# A nanobody against a ketosteroid isomerase-related protein

The target was a ketosteroid isomerase-related protein from the Terrabacteria group.

Target sequence: MTKNQEFFQKVNEAFASGDVDFLMENLAEDIQWEMVGNQKIQGKESVMEMLEPMRGVTLKDYVTNNIITHGNVAVIEGKMTVPDDGKDKTYAFCDIYKLHKFKNGKIKELTAFLIEVDEA

Starting nanobody, numbered sequentially along the chain: EVQLVESGGGVVQPGGSLRLSCAASGFFFGGYTMSWVRQAPGKGPEWVSRIFPGGGTKLYADSVKGRFTISRDNSKNTLYLQMNSLRPEDTALYYCARDRYIGMGLKSDVSSQGTLVTVSS

A model of the two together, with the target as the first chain:
Amino acid sequence: MTKNQEFFQKVNEAFASGDVDFLMENLAEDIQWEMVGNQKIQGKESVMEMLEPMRGVTLKDYVTNNIITHGNVAVIEGKMTVPDDGKDKTYAFCDIYKLHKFKNGKIKELTAFLIEVDEA
Amino acid sequence: EVQLVESGGGVVQPGGSLRLSCAASGFFFGGYTMSWVRQAPGKGPEWVSRIFPGGGTKLYADSVKGRFTISRDNSKNTLYLQMNSLRPEDTALYYCARDRYIGMGLKSDVSSQGTLVTVSS
């Protein structure tokens, strides 16, 4: 397992456990977070406000299928099921990360695709 | 029942101002990110502005920066959009939405029906 594979495994685990401090420590100051079809969020402070509600929240129905790394780029894809007004909804996700540099980099760009899918 | 009801639309001349309001009910308003979206005649929806639950972070589309101001009053369960220096291209149906972050993405899961803003001479 490469060092970037190990890093993104830790990023994935931090998200699943609500470890906001780890996530924030590993963002570039000028991070750009695009939610495709919705908006872009610019800067660490705005991202902190977005992540804070997840602090300490452990995801139960979060399934990671693949973590793919090449150079300073990574993809984490999978599915998650969340409650929605008395009914569970399942989403497929594909999140693309770019580090600001290849070695010991911080996340400078994040592009998130989110698609509602039928329940399995 | 979760509801969003908007008001404040109308006809205004170029350079004019309008203030839109969005009254929320049936959920804990202070815990949700809220947005304004517009849809011009014959166009798809265009996200306009977003405000986080604490009100500290406000985001704007480039087309409205410096002219529009989003705000919220959590004690009144009300979202606002102050629109200044209005232009004919701001003509659209404006509606408010409750945003939900899902993983690293976002979905608006409740929307109002919309209020028409017309900017013309």
């Amino acid at each position: 397992m490469t060092k970037n594979q190990e890093f993104f495994q830790k990023v994935n685990e931090a998200f699943a456990s609500g470890d906001v401090d780890f996530l924030m420590e590993n963002l570039a100051e000028d991070i750009q977070w695009e939610m495709v079809g919705n908006q872009k969020i610019q800067g660490k402070e705005s991202v902190m406000e977005m992540l804070e509600p997840m602090r300490g929240v452990t995801l139960k129905d979060y399934v990671t299928n693949n973590i793919i790394t090449h150079g300073n780029v990574a993809v984490i894809e999978g599915k998650m099921t969340v409650p929605d007004d008395g009914k569970d909804k399942t989403y497929a996700f594909c999140d693309i990360y770019k580090l600001h540099k290849f070695k010991n980099g911080k996340i400078k760009e994040l592009t998130a695709f989110l698609i509602e899918v039928d329940e399995a | 029942e979760v509801q969003l009801v908007e008001s404040g639309g109308g006809v205004v001349q170029p350079g004019g101002s309008l203030r839109l309001s969005c009254a929320a009910s049936g959920f804990f308003f202070g815990g949700y990110t809220m947005s304004w979206v517009r849809q011009a005649p014959g166009k798809g929806p265009e996200w306009v502005s977003r405000i986080f639950p604490g009100g500290g972070t406000k985001l704007y589309a480039d087309s409205v920066k410096g002219r529009f101001t989003i705000s919220r009053d959590n004690s009144k369960n009300t979202l606002y959009l102050q629109m200044n220096s209005l232009r004919p291209e701001d003509t659209a149906l404006y509606y408010c939405a409750r945003d939900r972050y899902i993983g690293m993405g976002l979905k608006s899961d409740v929307s109002s029906q919309g209020t028409l803003v017309t900017v013309s001479s």

Every structure and binding outcome described here was predicted by computer, and none was measured.

## The CDR3 loop

The first variant, G105→I in the binder's CDR3 loop, was predicted to bind worse than the starting design. The glycine had only grazed M35, A112 and L114 on the target's strands, and with isoleucine the nanobody could not be placed reliably. A branched side chain may have needed more room than the strands left there.

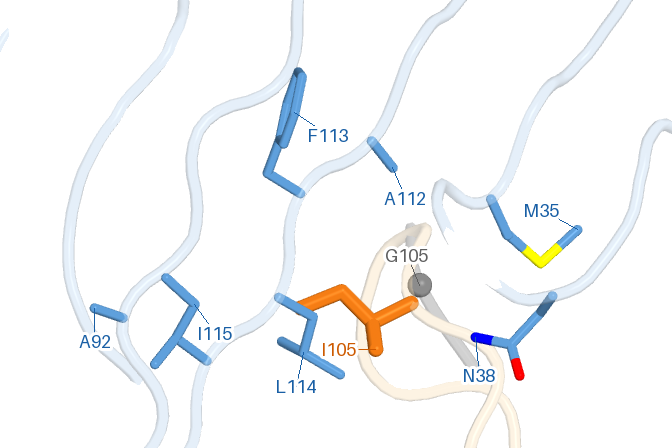
G105→I laid onto the earlier pose near target M35, A112 and L114, with the old residue in gray, the new one in orange and target residues in blue. In every panel, a dashed line is a polar contact in that particular model; the discussion ignores those that don't recur across predictions.

R100→I + G103→I also scored below the start. Binder R100 had formed a salt bridge with target D84 and a hydrogen bond to the backbone of P83, while G103 had lain lightly against target F15 and M80. Isoleucine could make neither polar interaction, and it added bulk at 103. No dependable pose emerged, and either mutation could have been responsible.

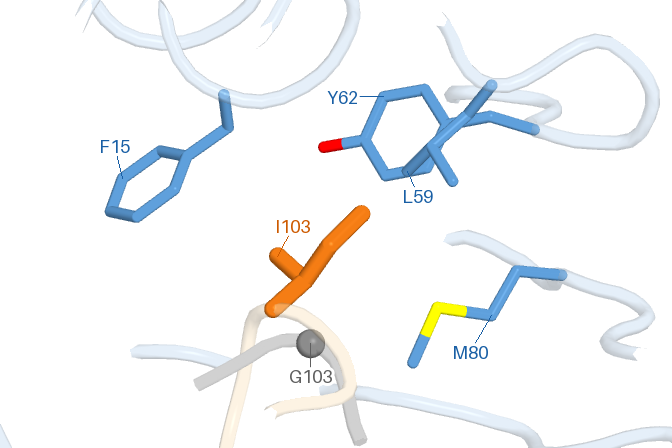
G103→I near target F15, L59, Y62 and M80.

M104→A + L106→F was predicted to bind better and became the running best. Alanine kept methionine's contacts with target F15 and W33, including the backbone hydrogen bond to W33, but no longer reached D95 or L110. Phenylalanine rested on target M35 and N38 as leucine had, without the backbone hydrogen bond to N38. Binder R50 also stopped packing against target Q39. This pair alone could not show which mutation helped.

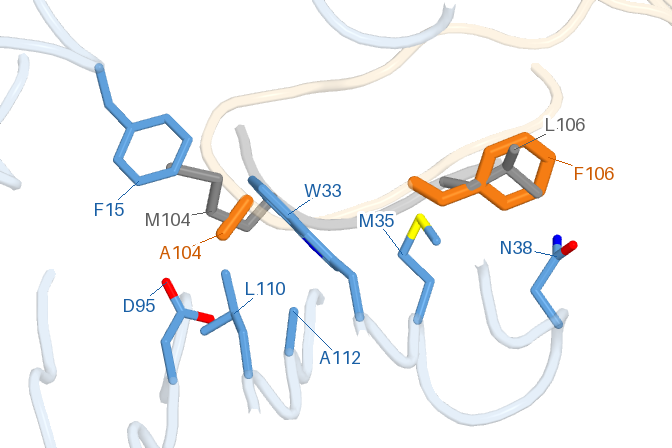
M104→A + L106→F among target F15, W33, M35, N38 and D95.

On this new background, G105→I was again predicted to bind more weakly. This time the isoleucine settled against target Y91 and L114, but the nanobody shifted. Binder I102 lost those same two partners, and R100 lost its hydrogen bond to target P83. New hydrogen bonds to target W33, S46 and E49 apparently did not compensate. The added side chain seemed to win its contacts at a neighbor's expense.

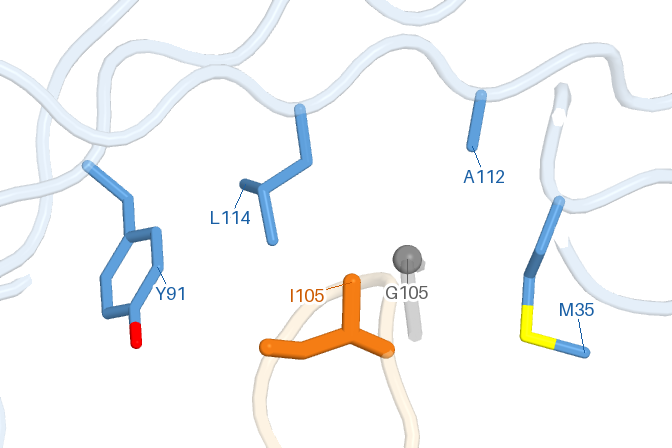
G105→I beside target M35, Y91, A112 and L114.

## The flanks of the site and the pocket at target F15 and W33

G31→W + L59→T scored below the running best. Despite its size, tryptophan only brushed target P53, as glycine had. Threonine gave up leucine's contact with target Q39, and binder W47 lost its own contact there. There were gains elsewhere, including a backbone hydrogen bond from binder G55 to target E49 and renewed packing of R50 against Q39. The rearrangement around Q39 was a plausible cost, though the two mutations were not separated.

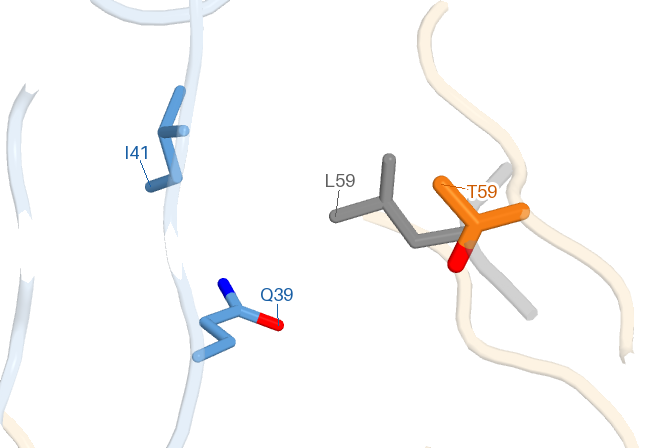
Binder L59→T near target Q39 and I41.

A104→M, which restored methionine while keeping F106, was predicted to bind worse. The longer side chain still met target F15 and W33 and extended to D95 and A112, but the backbone hydrogen bond to W33 was gone, and binder I102 left target M80. By isolating position 104, this variant pointed to alanine as a source of the earlier gain.

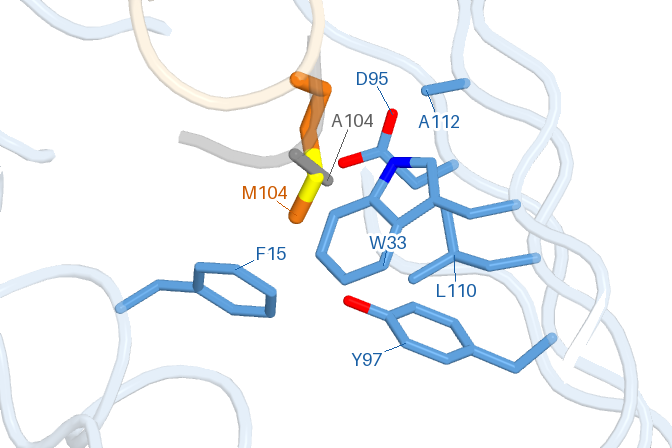
A104→M among target F15, W33, D95 and A112.

With R50→S, the nanobody was predicted to bind more tightly, and the mutation was carried forward. Serine hydrogen-bonded to target Q39 just as arginine had. The differences lay nearby, where binder W47 gained contact with target N38, binder L59 with I41, and binder F106 with Q39. The small residue probably let its neighbors close in on this strand.

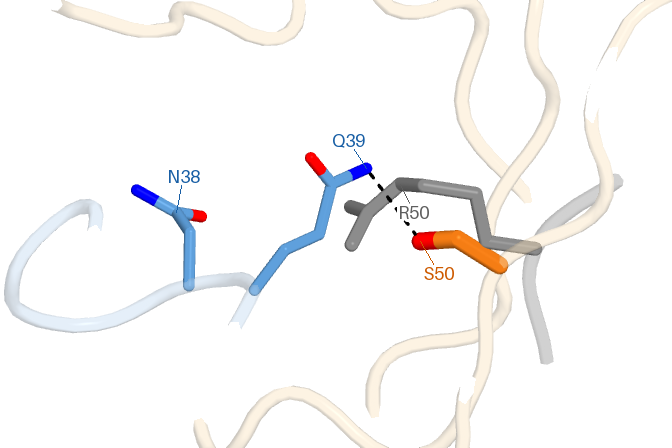
R50→S beside target N38 and Q39.

L59→P + R100→K scored about level with the running best and was not kept. Proline held on to target I41 but not Q39. Lysine lost arginine's packing against target V82, yet preserved both the salt bridge with D84 and the hydrogen bond to P83. Another positive side chain therefore seemed acceptable at 100, unless the two mutations had offset each other.

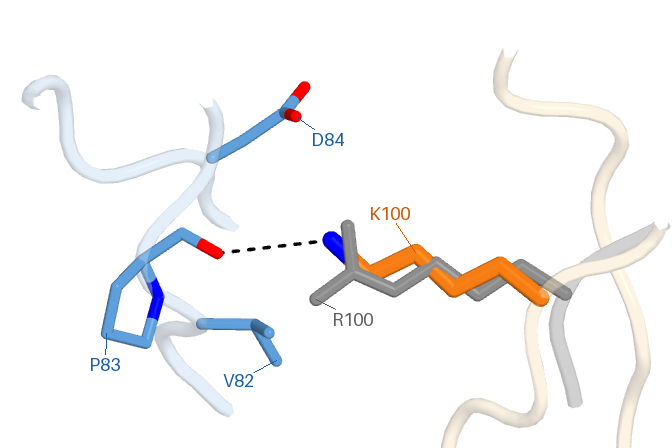
R100→K beside target V82, P83 and D84.

S50→H + G103→W was predicted to bind far worse. Serine had bonded to target Q39, and glycine had skimmed target F15, M54, L59 and M80, but the variant had no trustworthy pose. Those hydrophobic residues might have suited tryptophan chemically while leaving too little space for it. Histidine could also have disturbed the arrangement at Q39.

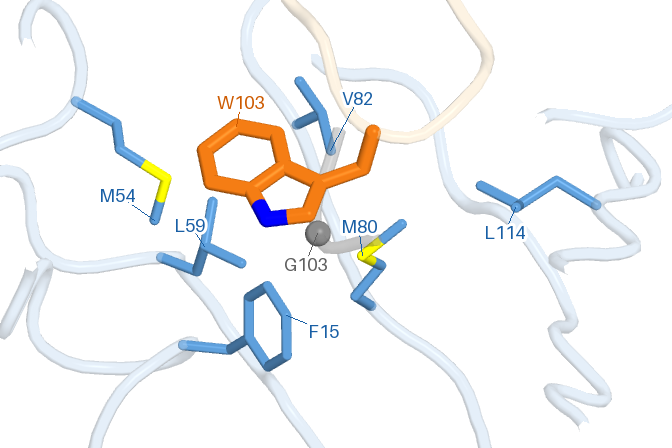
G103→W among target F15, M54, L59 and M80.

A104→M, now tried alongside S50, once more scored below the running best. Methionine retained all of alanine's contacts, with target F15, W33 and L110, as well as the backbone hydrogen bond, and added D95. A broken hydrogen bond thus could not be the general explanation. More likely, it was costly to push a larger nonpolar group against a charged aspartate.

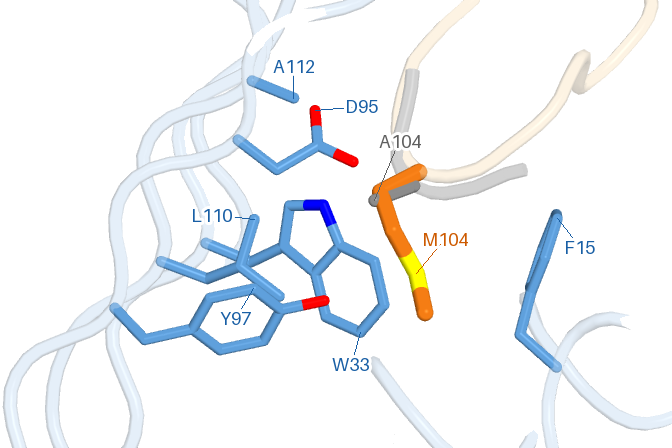
A104→M near target F15, W33, D95 and L110.

A104→W fell far below the running best in predicted binding. Tryptophan still touched target F15, but lay against Y62, F93 and D95, abandoning L110 and both the packing and the hydrogen bond at W33. The order of alanine, methionine and tryptophan suggested a pocket that penalized increasing size.

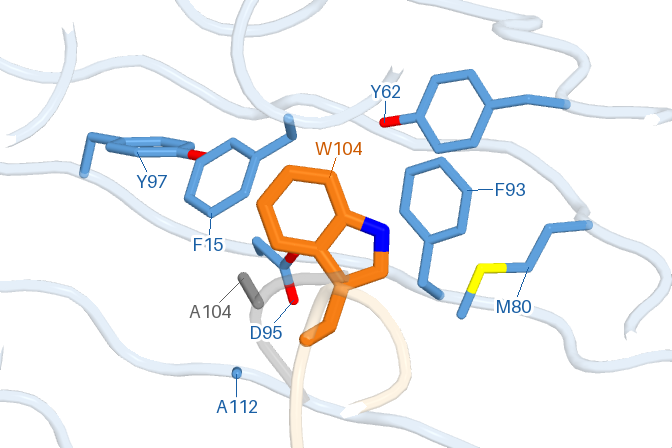
A104→W among target F15, Y62, F93 and D95.

## Around the target's strands from W33 to Q39

T33→H in the binder left predicted binding essentially unchanged, and the running best stood. Threonine had made glancing contact with target Q39, and histidine made equally faint contact with target M50. Neither side chain appeared to contribute much.

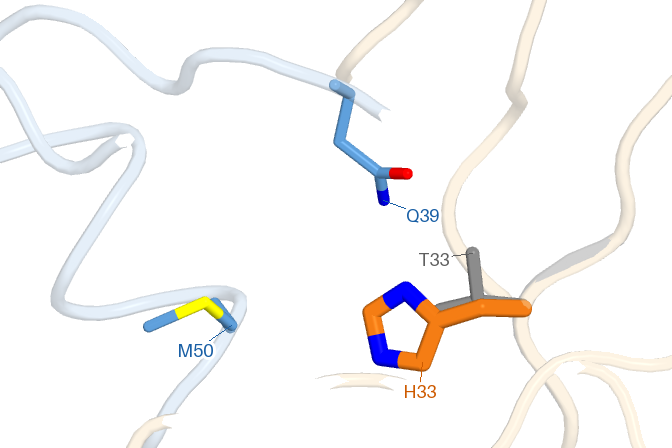
Binder T33→H near target Q39 and M50.

F106→L, a return to the starting residue, scored above the running best and replaced it. Both side chains sat against target M35, N38 and Q39, so the contacts did not explain the difference. The result did suggest that phenylalanine had been a passenger when it arrived together with A104.

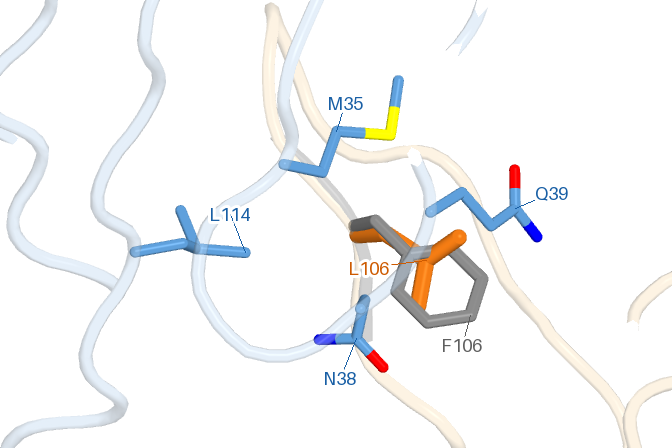
F106→L beside target M35, N38 and Q39.

A104→M + G105→I was predicted to bind far more weakly. Alanine had been seated against target F15 and W33, with glycine just reaching M35, A112 and L114. With both enlarged, no convincing placement was found. Each mutation had been unfavorable alone on earlier backgrounds, and together they probably overfilled this part of the site.

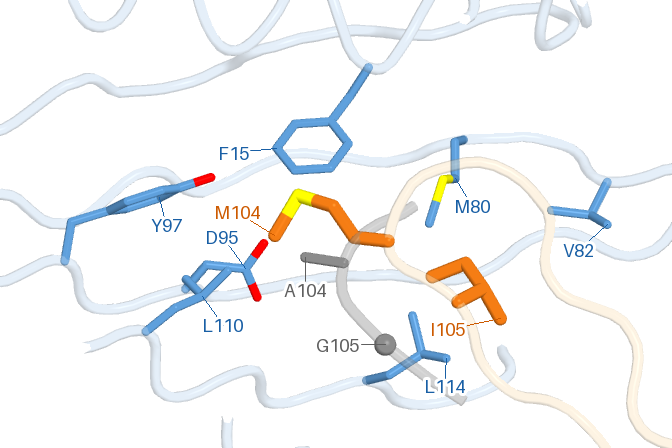
A104→M + G105→I near target F15, M80, D95, L110 and L114.

G56→L + A104→M scored below the running best. Binder position 56 made no lasting contact with the target as either glycine or leucine. Methionine kept the interactions with target F15 and W33 and reached on to D95 and L110. Its earlier behavior made it the likelier cause, although an effect of leucine could not be excluded.

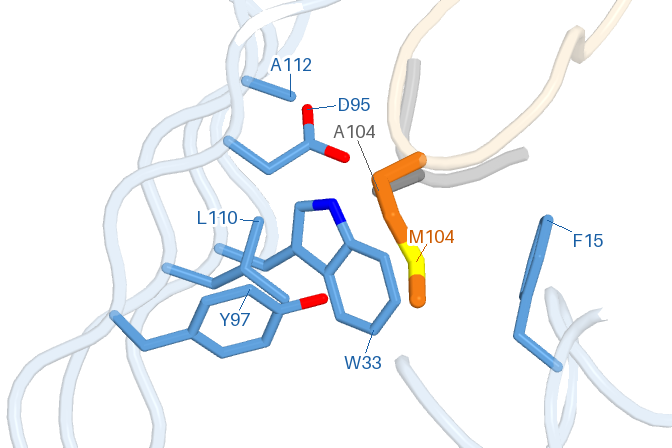
A104→M surrounded by target F15, W33, D95 and L110.

Restoring arginine with S50→R gave a variant predicted to bind worse. Arginine packed against target Q39 and hydrogen-bonded to it, as serine did. However, binder D99 lost its hydrogen bond to Q39, and Y101 and L106 lost their packing against it. The long side chain again seemed to keep its neighbors away from a shared partner.

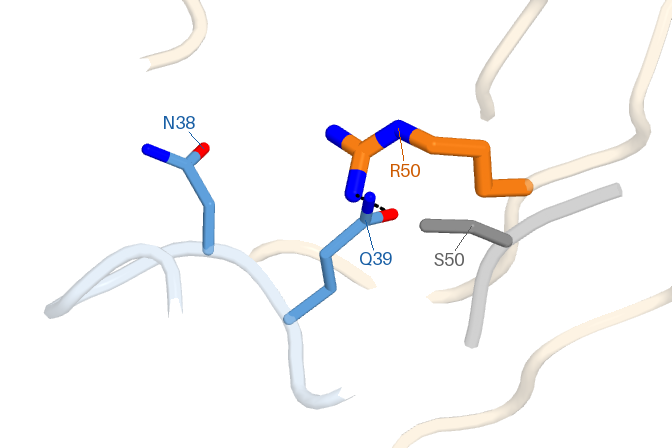
S50→R beside target N38 and Q39.

## The interface as a whole

The best design overall differed from the start by R50→S + M104→A and was predicted to bind far better, with a confidently modelled interface.

Final sequence: EVQLVESGGGVVQPGGSLRLSCAASGFFFGGYTMSWVRQAPGKGPEWVSSIFPGGGTKLYADSVKGRFTISRDNSKNTLYLQMNSLRPEDTALYYCARDRYIGAGLKSDVSSQGTLVTVSS

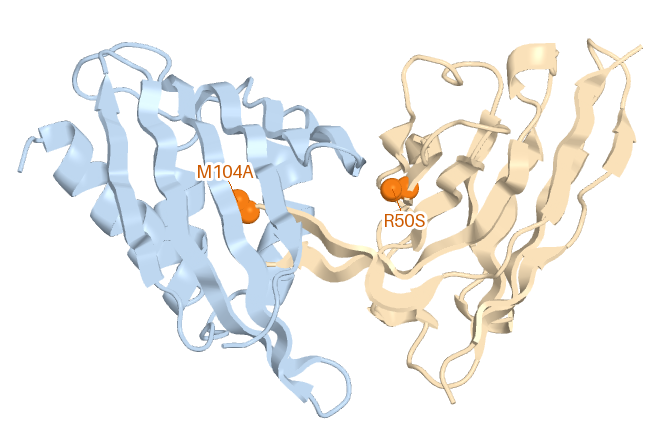
The final complex, with the target in pale blue, the binder in pale orange and the side chains from R50→S + M104→A as orange spheres.

The predictions favored a binder whose CDR3 fitted closely against a largely hydrophobic site. Binder Y101 lay against target M35, Q39 and M50, and I102 against M80, V82, Y91 and L114. Position 104 did best as a small alanine, touching target F15 and W33 with a backbone hydrogen bond to W33. At 106, leucine was preferred to phenylalanine.

Target Q39 was a second focus, surrounded by binder W47, S50, L59, D99, Y101 and L106, and a small hydrogen-bonding residue at 50 suited it best. A positive side chain at binder 100, arginine or probably lysine, paired with target D84. Binder K107 formed a salt bridge with target E116, while F52 and T57 met the helix at target E49, though none of these three was varied.

The predictions argued against methionine or tryptophan at 104, isoleucine in place of G105 and arginine at 50. Less certainly, since the evidence came from paired mutations, they also argued against enlarging G103 or removing the charge at 100. At 50 and 104 alike, they favored the smaller side chain that still made the key interaction.